Antibody Fv variants against a carrier domain-containing protein

The target was a carrier domain-containing protein: MDIKTIETKVADMIEGIILTKVDPDTLLIDSGLVDSLAAVDLALAVEREFGCKIPPTEIDVHLESVHTLAAFIAENGRA

The starting Fv, with its heavy chain (HC) and light chain (LC) each numbered sequentially: VH: QVQLVQSGAEVKKPGASVKVSCKAFGYNFTKGTLHWVRQAPGQGLEWVGWIRPGSGDTNYAQKFQGRVTMTRDTSISTAYMELSRLRSDDTAVYYCARRLPDDRARVIWGQGTMVTVSS VL: DIQMTQSPSSVSASVGDRVTIACRASESIFIVLNWYQQRPGKAPQLLIYAASNLGSGVPSRFSGSGSGTDFTLTINSLQPEDFATYYCQQTYKKPRTFGGGTKLEIK

Here is the predicted structure of the unmutated complex.
């Protein structure tokens, strides 16, 4: 799965959780768009959809943006 | 209860370095991002950079690249900002600040640390 | 970098007045815009987040609006304690950037 496809899927997941669209470079946690509860929901959705677990101590690193998360998924996901 | 407490004021000569500390109380220090912001006397706010205390990852404003180093000690819930090769225009109050990871309606700020650079 | 431009740089108003402060971003930041209040000698305090949401403990006379590039902070029924400097800040993309500030003086 190419990174642009992963970015699209991740953006759709985020929209479903926070009910707002973001672009690939939007800061998710630092901006306050994704709070701690939404971050956990997103991490669990990523694990379910892509088969990759985000270590709890690394949530802020990998959920920085759609782009950052998609890169993590491309490197560590089963697809 | 939730607070950031910074180290005391510093007076330095040009060319020296300063290290400001920021100790966190009342929340999980390793979650989220801690920012450093400065304010020169009579001027506006200027972002210096951030550190993720959990991972140690940093990001600095381009203006400070090569002169600023942000670190932390998770065992004492303390973040540090070190600024080297000080100039008189580095004279400012330096703040640490962060959005609380469990409450996006709250951003907490340290009390500020005045750094004065004079010859 | 996303440049944030505030206007006016200062405003003088009376208790009870309605004051509006503008902030313009050099590119779209969607709604990811904070407003801070800084009283003399104090650290800034969060007033508004995500363009329109009140920070914790912030009185309802404060409101924010806007999206994209144009944002406003409105203070209805100005109070003496509202004498302060107000900053907008985008946290949409790195580096985070602040507006130049608006100093509100009470007549």
């Amino acid at each position: 799965m190419d990174i642009k496809t992963i970015e699209t899927k991740v953006a759709d997941m985020i929209e479903g959780i926070i009910l707002t669209k973001v672009d690939p470079d939007t800061l998710l946690i630092d901006s306050g768009l994704v709070d701690s509860l939404a971050a956990v929901d997103l991490a669990l959705a990523v694990e379910r959809e892509f088969g990759c677990k985000i270590p709890p101590t690394e949530i802020d690193v990998h959920l920085e943006s759609v782009h950052t998360l998609a890169a993590f998924i491309a490197e560590n996901g089963r697809a | 209860q939730v607070q950031l407490v910074q180290s005391g004021a510093e007076v330095k000569k040009p060319g020296a370095s300063v290290k400001v500390s920021c100790k966190a109380f009342g929340y999980n220090f390793t979650k989220g991002t801690l920012h450093w912001v400065r304010q020169a006397p009579g001027q506006g706010l200027e972002w210096v950079g951030w550190i993720r205390p959990g991972s140690g990852d940093t990001n600095y404003a381009q203006k400070f690249q090569g002169r600023v180093t942000m670190t932390r000690d998770t065992s004492i819930s303390t973040a540090y900002m070190e600024l080297s090769r000080l100039r008189s225009d580095d004279t400012a109050v330096y703040y640490c600040a962060r959005r609380l990871p469990d409450d996006r309606a709250r951003v907490i700020w340290g009390q500020g640390t005045m750094v004065t650079v004079s010859s | 970098d996303i440049q944030m431009t505030q206007s006016p740089s200062s405003v003088s108003a009376s208790v009870g007045d309605r004051v509006t402060i503008a902030c313009r971003a050099s590119e779209s930041i969607f709604i990811v815009l904070n407003w801070y209040q800084q009283r003399p000698g104090k650290a800034p305090q969060l007033l508004i987040y995500a363009a329109s949401n009140l920070g914790s403990g912030v009185p309802s006379r404060f409101s924010g609006s806007g999206s994209g590039t144009d944002f406003t902070l409105t203070i209805n029924s100005l109070q003496p304690e509202d004498f302060a400097t107000y900053y907008c800040q985008q946290t949409y993309k790195k580096p985070r950037t602040f507006g130049g500030g608006t100093k509100l003086e009470i007549k």

All structures and binding outcomes here were predicted, with no affinity measurements behind them.

LC V32Q was predicted to destabilize the complex, so the starting design remained the parent. The mutation put a longer, polar side chain in CDR-L1, but neither version could be placed reliably on the target, and contacts could not explain the result.

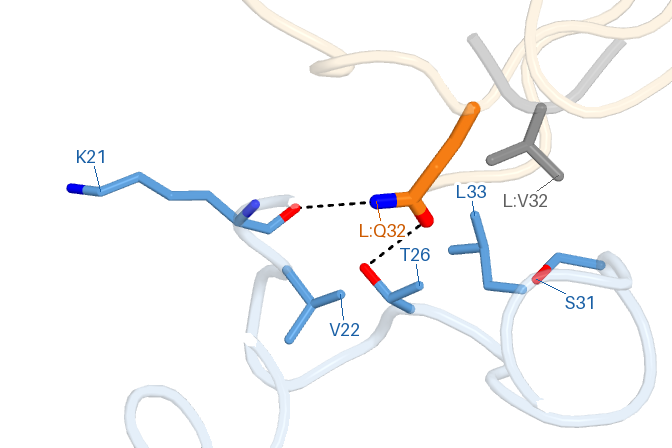
LC V32Q near target K21, V22, T26, S31 and L33, with the old side chain gray, the new one orange and target residues blue. The close-ups each come from a single predicted structure, whose polar contacts are dashed; only those that persist from model to model count as bonds in the text.

HC D57T, in CDR-H2, was also predicted to destabilize the complex and was dropped. It removed a negative charge, but with the binding geometry uncertain before and after, the cause stayed unclear.

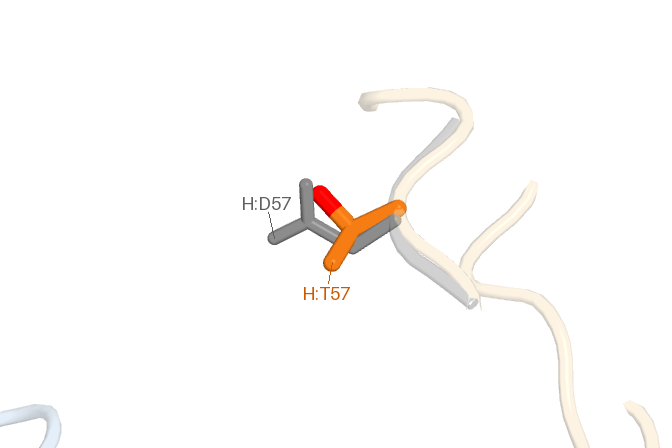
HC D57T, with the old binder laid onto the new pose and no target residue close enough to draw.

LC R96Y was predicted to stabilize the complex greatly, and this mutant became the parent. With arginine at this CDR-L3 position, the Fv had no reliable placement. Tyrosine hydrogen-bonded to the backbone of target D25 and packed against target L27. A ring tipped with a hydroxyl probably suited this pairing of nonpolar side chain and exposed backbone better than a flexible, charged group.

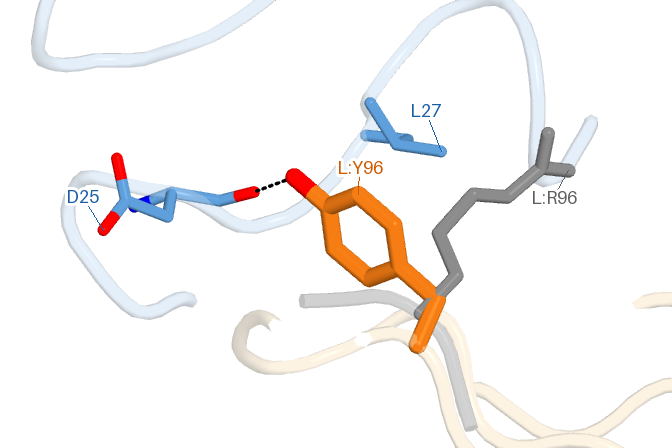
LC R96Y near target D25 and L27, with the old binder laid onto the new pose.

The double mutation LC I31K/Y92K was predicted to destabilize the complex and was not kept. In CDR-L1, isoleucine had rested against target T20 and L33, whereas lysine only grazed T20. In CDR-L3, LC K92 formed a salt bridge with target D23 but gave up the contact with target V22. Lost nonpolar packing may have outweighed the new charge pair, though neither mutation was tested alone.

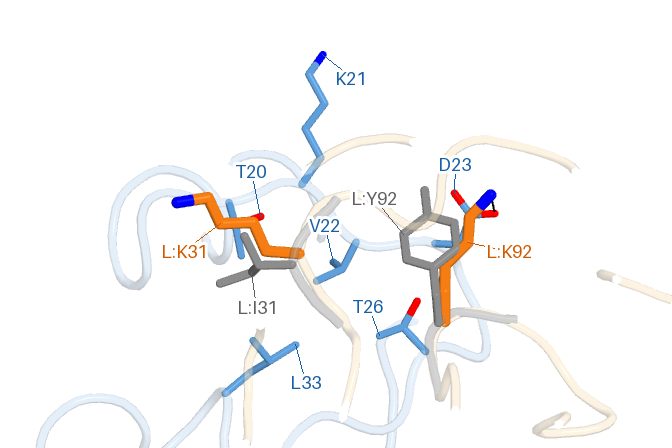
LC I31K/Y92K near target T20, V22, D23, T26 and L33.

Together, LC F30Y/T91L were predicted to stabilize the complex, and both were carried forward. Either ring at LC position 30 lay against target K21. At LC position 91, leucine kept the backbone hydrogen bond and packing with target L27, and replaced a hydrogen bond to target S31 with packing. HC R99 also gained a hydrogen bond to the backbone of target I29. Leucine may have filled the space better, but the credit belonged to the pair.

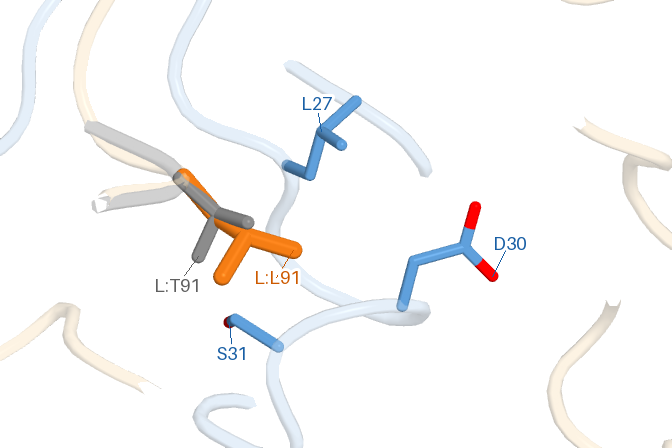
LC T91L near target L27, D30 and S31.

With LC Y92P the prediction was a destabilized complex, and the parent stood. Proline preserved the backbone hydrogen bonds to target T26 and the contact with target D23, but lost packing against target V22 and T26. LC K93 also lost its contact with target D23. New contacts from LC Y30 to target V22 and D23 apparently did not compensate.

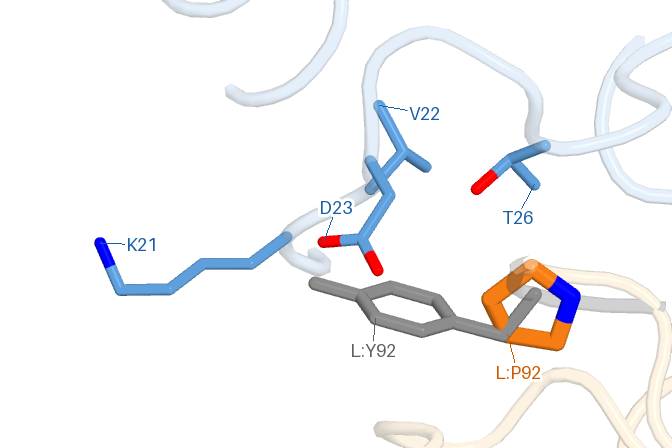
LC Y92P near target K21, V22, D23 and T26.

HC P101F, in CDR-H3, was predicted to stabilize the complex and joined the parent. Proline had made no consistent contact, while phenylalanine reached target I29, S36, A39 and D60, all in helices. LC L91 also gained packing against target D30. The large hydrophobic ring probably covered a surface that proline had left unused.

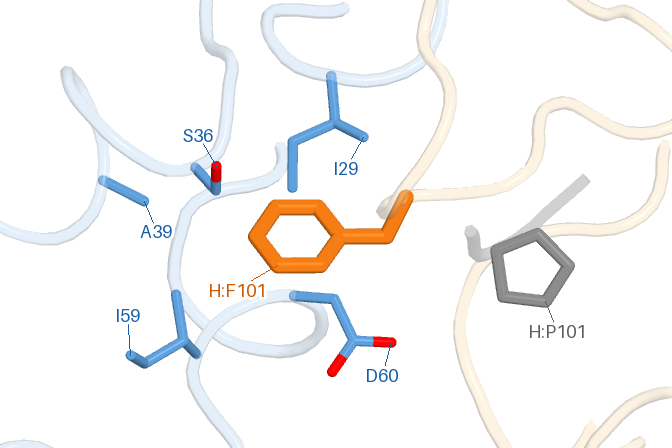
HC P101F near target I29, S36, A39, I59 and D60.

HC G32T/LC K93E was predicted to destabilize the complex severely and was rejected. The CDR-H1 glycine had hydrogen-bonded through its backbone to target D60, and threonine made no lasting contact. LC K93 had lain against target D23, where glutamate now brought like charges together. LC L91 also lost its contact with target D30. The missing bond and the repulsion were both plausible causes, and their effects could not be separated.

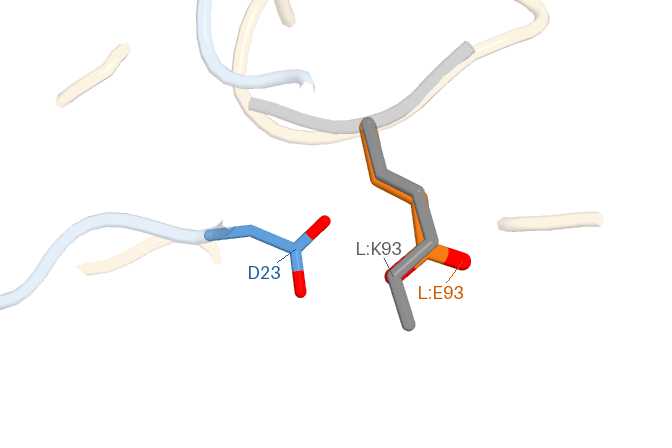
LC K93E near target D23.

A large destabilization was likewise predicted for LC Y30D/Y92P, leaving the parent unchanged. Aspartate at LC position 30 touched target T20 instead of K21. Proline retained the backbone-to-backbone bond with target T26, but lost the other hydrogen bond to it and the packing against target V22 and D23. Proline had already been unfavorable alone, and removing the neighboring ring as well may have left little to cover this target loop.

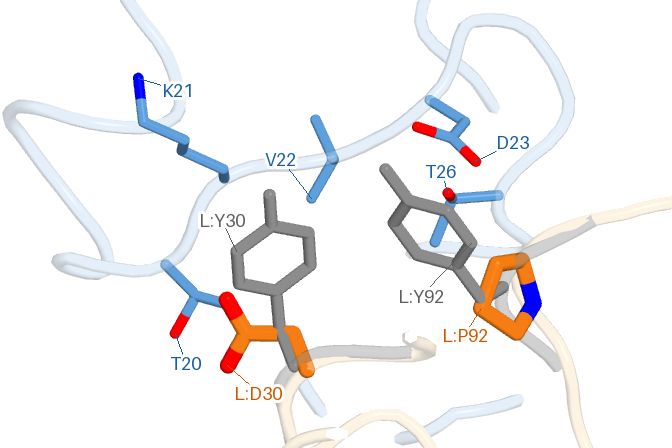
LC Y30D/Y92P near target T20, K21, V22, D23 and T26.

LC N34Y, in CDR-L1, was predicted to destabilize the complex strongly and was discarded. Asparagine had only brushed target D30 and S31. Tyrosine packed against target S31 and hydrogen-bonded to its backbone, while LC L91 lost its contact with target D30. These contacts did not readily explain so large a penalty, although the bulky ring may have crowded its neighbors.

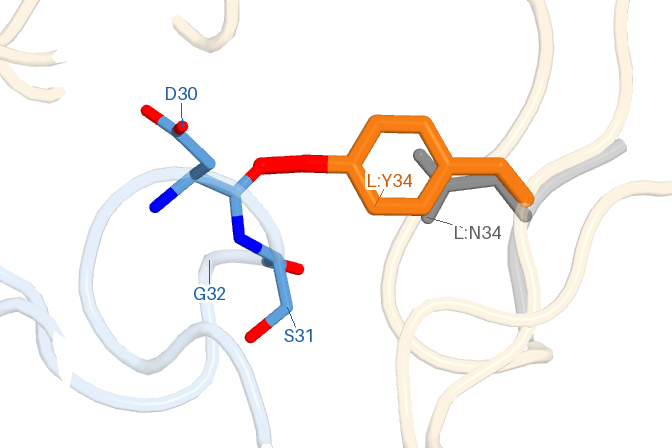
LC N34Y near target D30, S31 and G32.

HC G54S left the predicted stability about the same and was not adopted. Glycine at this CDR-H2 position had no persistent contact, and serine scarcely reached target V61, suggesting a site at the edge of the interface.

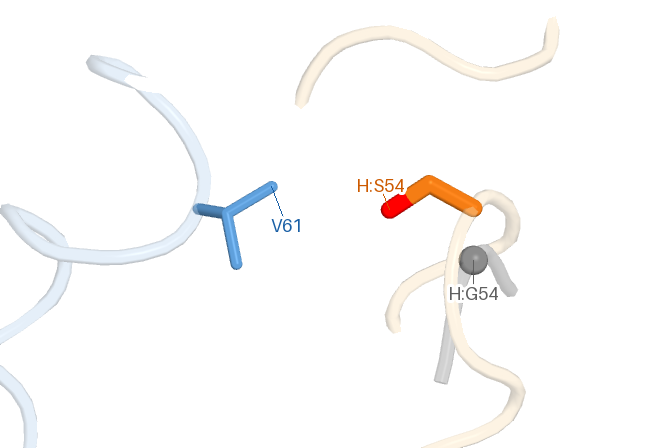
HC G54S near target V61.

LC Y92N made little difference to predicted stability, so the parent kept tyrosine. Asparagine lost the contact with target V22 but hydrogen-bonded to target D23 and T26, and LC Y30 picked up contacts with target V22 and D23. Elsewhere, HC K31 lost packing against target D60, as did LC L91 against target D30 and S31. Side-chain hydrogen bonds, which proline could not offer, may have made up for the missing ring.

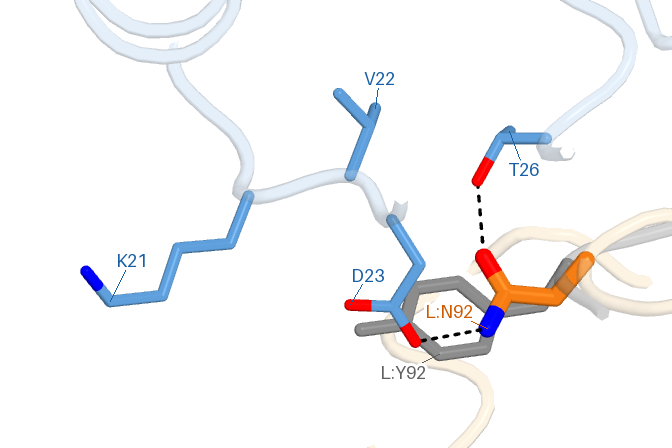
LC Y92N near target K21, V22, D23 and T26.

LC Y96V was predicted to destabilize the complex, and tyrosine stayed. Valine could not make the hydrogen bond to the backbone of target D25 and hardly reached target L27, which also lost its packing with LC L91. New HC contacts with target D30, L33 and E64 seemed insufficient to offset this. As with the arginine comparison, the site appeared to favor tyrosine's combination of ring and hydroxyl.

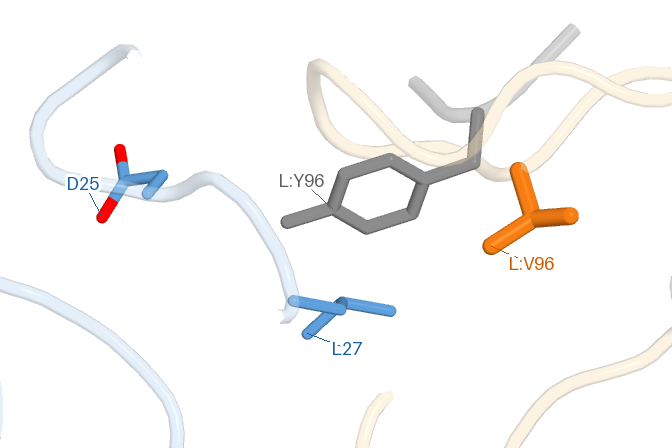
LC Y96V near target D25 and L27.

For HC F101M, the complex was predicted to be about as stable as before, and phenylalanine was retained. Methionine covered the same target residues, I29, S36, A39 and D60, and added target D35, while HC R99 gained a hydrogen bond to the backbone of target S31. Hydrophobic bulk therefore seemed to matter more here than aromaticity.

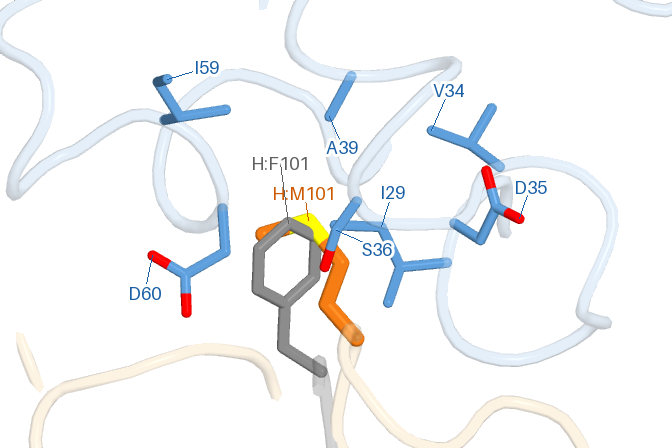
HC F101M near target I29, D35, S36, A39 and D60.

HC R99T, in CDR-H3, was predicted to be roughly neutral and was not carried forward. Both residues packed against target D30 and hydrogen-bonded to its backbone. Threonine added a bond to that aspartate's side chain, and HC R52 gained one to target T68. A positive charge thus appeared dispensable at this position.

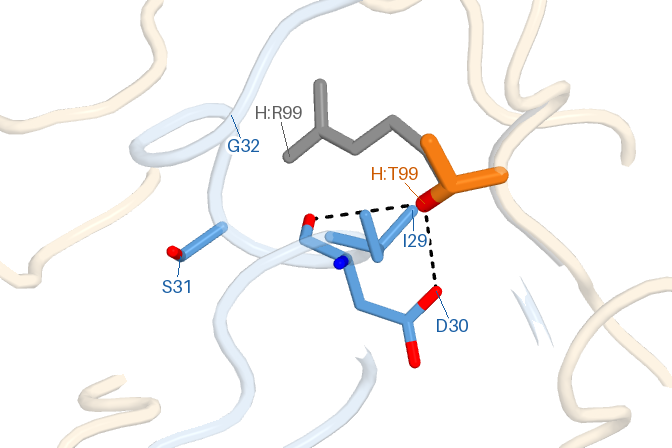
HC R99T near target I29, D30, S31 and G32.

LC I31S/L91A was predicted to destabilize the complex sharply and was set aside. Serine lost isoleucine's contact with target L33 and only skimmed target T20. Alanine kept the backbone bond and packing with target L27 but no longer reached target D30 or S31. Added packing by HC H35 on target L27 and LC Y92 on target T26 did not rescue the mutant. Shrinking both hydrophobic side chains probably loosened the fit, though each one's share was unknown.

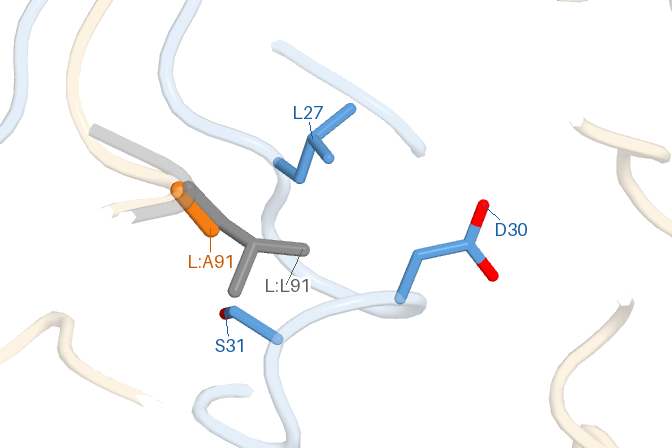
LC L91A near target L27, D30 and S31.

The best design overall carried LC F30Y/T91L/R96Y and HC P101F. It was predicted to form a far more stable complex than the starting Fv, with a confidently modelled interface.

Its sequence: VH: QVQLVQSGAEVKKPGASVKVSCKAFGYNFTKGTLHWVRQAPGQGLEWVGWIRPGSGDTNYAQKFQGRVTMTRDTSISTAYMELSRLRSDDTAVYYCARRLFDDRARVIWGQGTMVTVSS VL: DIQMTQSPSSVSASVGDRVTIACRASESIYIVLNWYQQRPGKAPQLLIYAASNLGSGVPSRFSGSGSGTDFTLTINSLQPEDFATYYCQQLYKKPYTFGGGTKLEIK

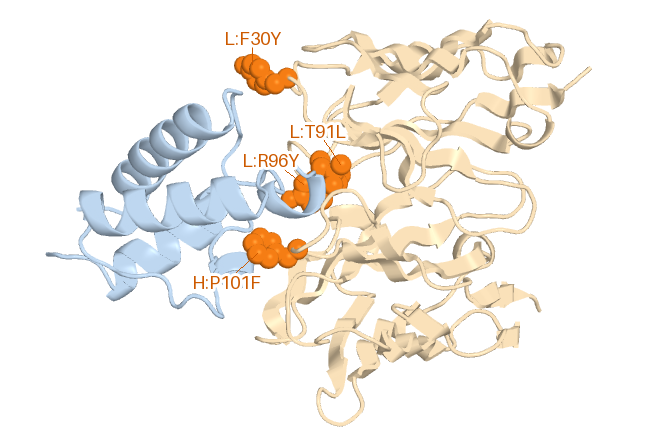
The whole final complex, with the target pale blue, the binder pale orange and the side chains that differ from the start as orange spheres.

The predictions favored a binder that laid CDR-L3 along target V22 to S31. This meant tyrosine at LC 96, against target D25 and L27, and backbone hydrogen bonds from LC 91 and 92 to target L27 and T26. Tyrosine or asparagine served at LC 92. Paired mutations also pointed, less directly, to leucine at LC 91, an aromatic ring at LC 30 and a hydrophobic side chain at LC 31.

On the HC, the predictions favored a large hydrophobic residue, phenylalanine or methionine, at position 101, and accepted arginine or threonine at 99 beside target D30. The final model also had salt bridges from HC K31 to target D60 and from HC R104 to target D35, though neither position was varied.

The changes to avoid, by these predictions, were proline at LC 92, valine or arginine at LC 96, tyrosine at LC 34 and, with no reliable structure to explain it, glutamine at LC 32. The double mutants further cautioned against replacing HC G32, placing an acid at LC 93 beside target D23, and trading the LC's hydrophobic contacts for small or charged side chains.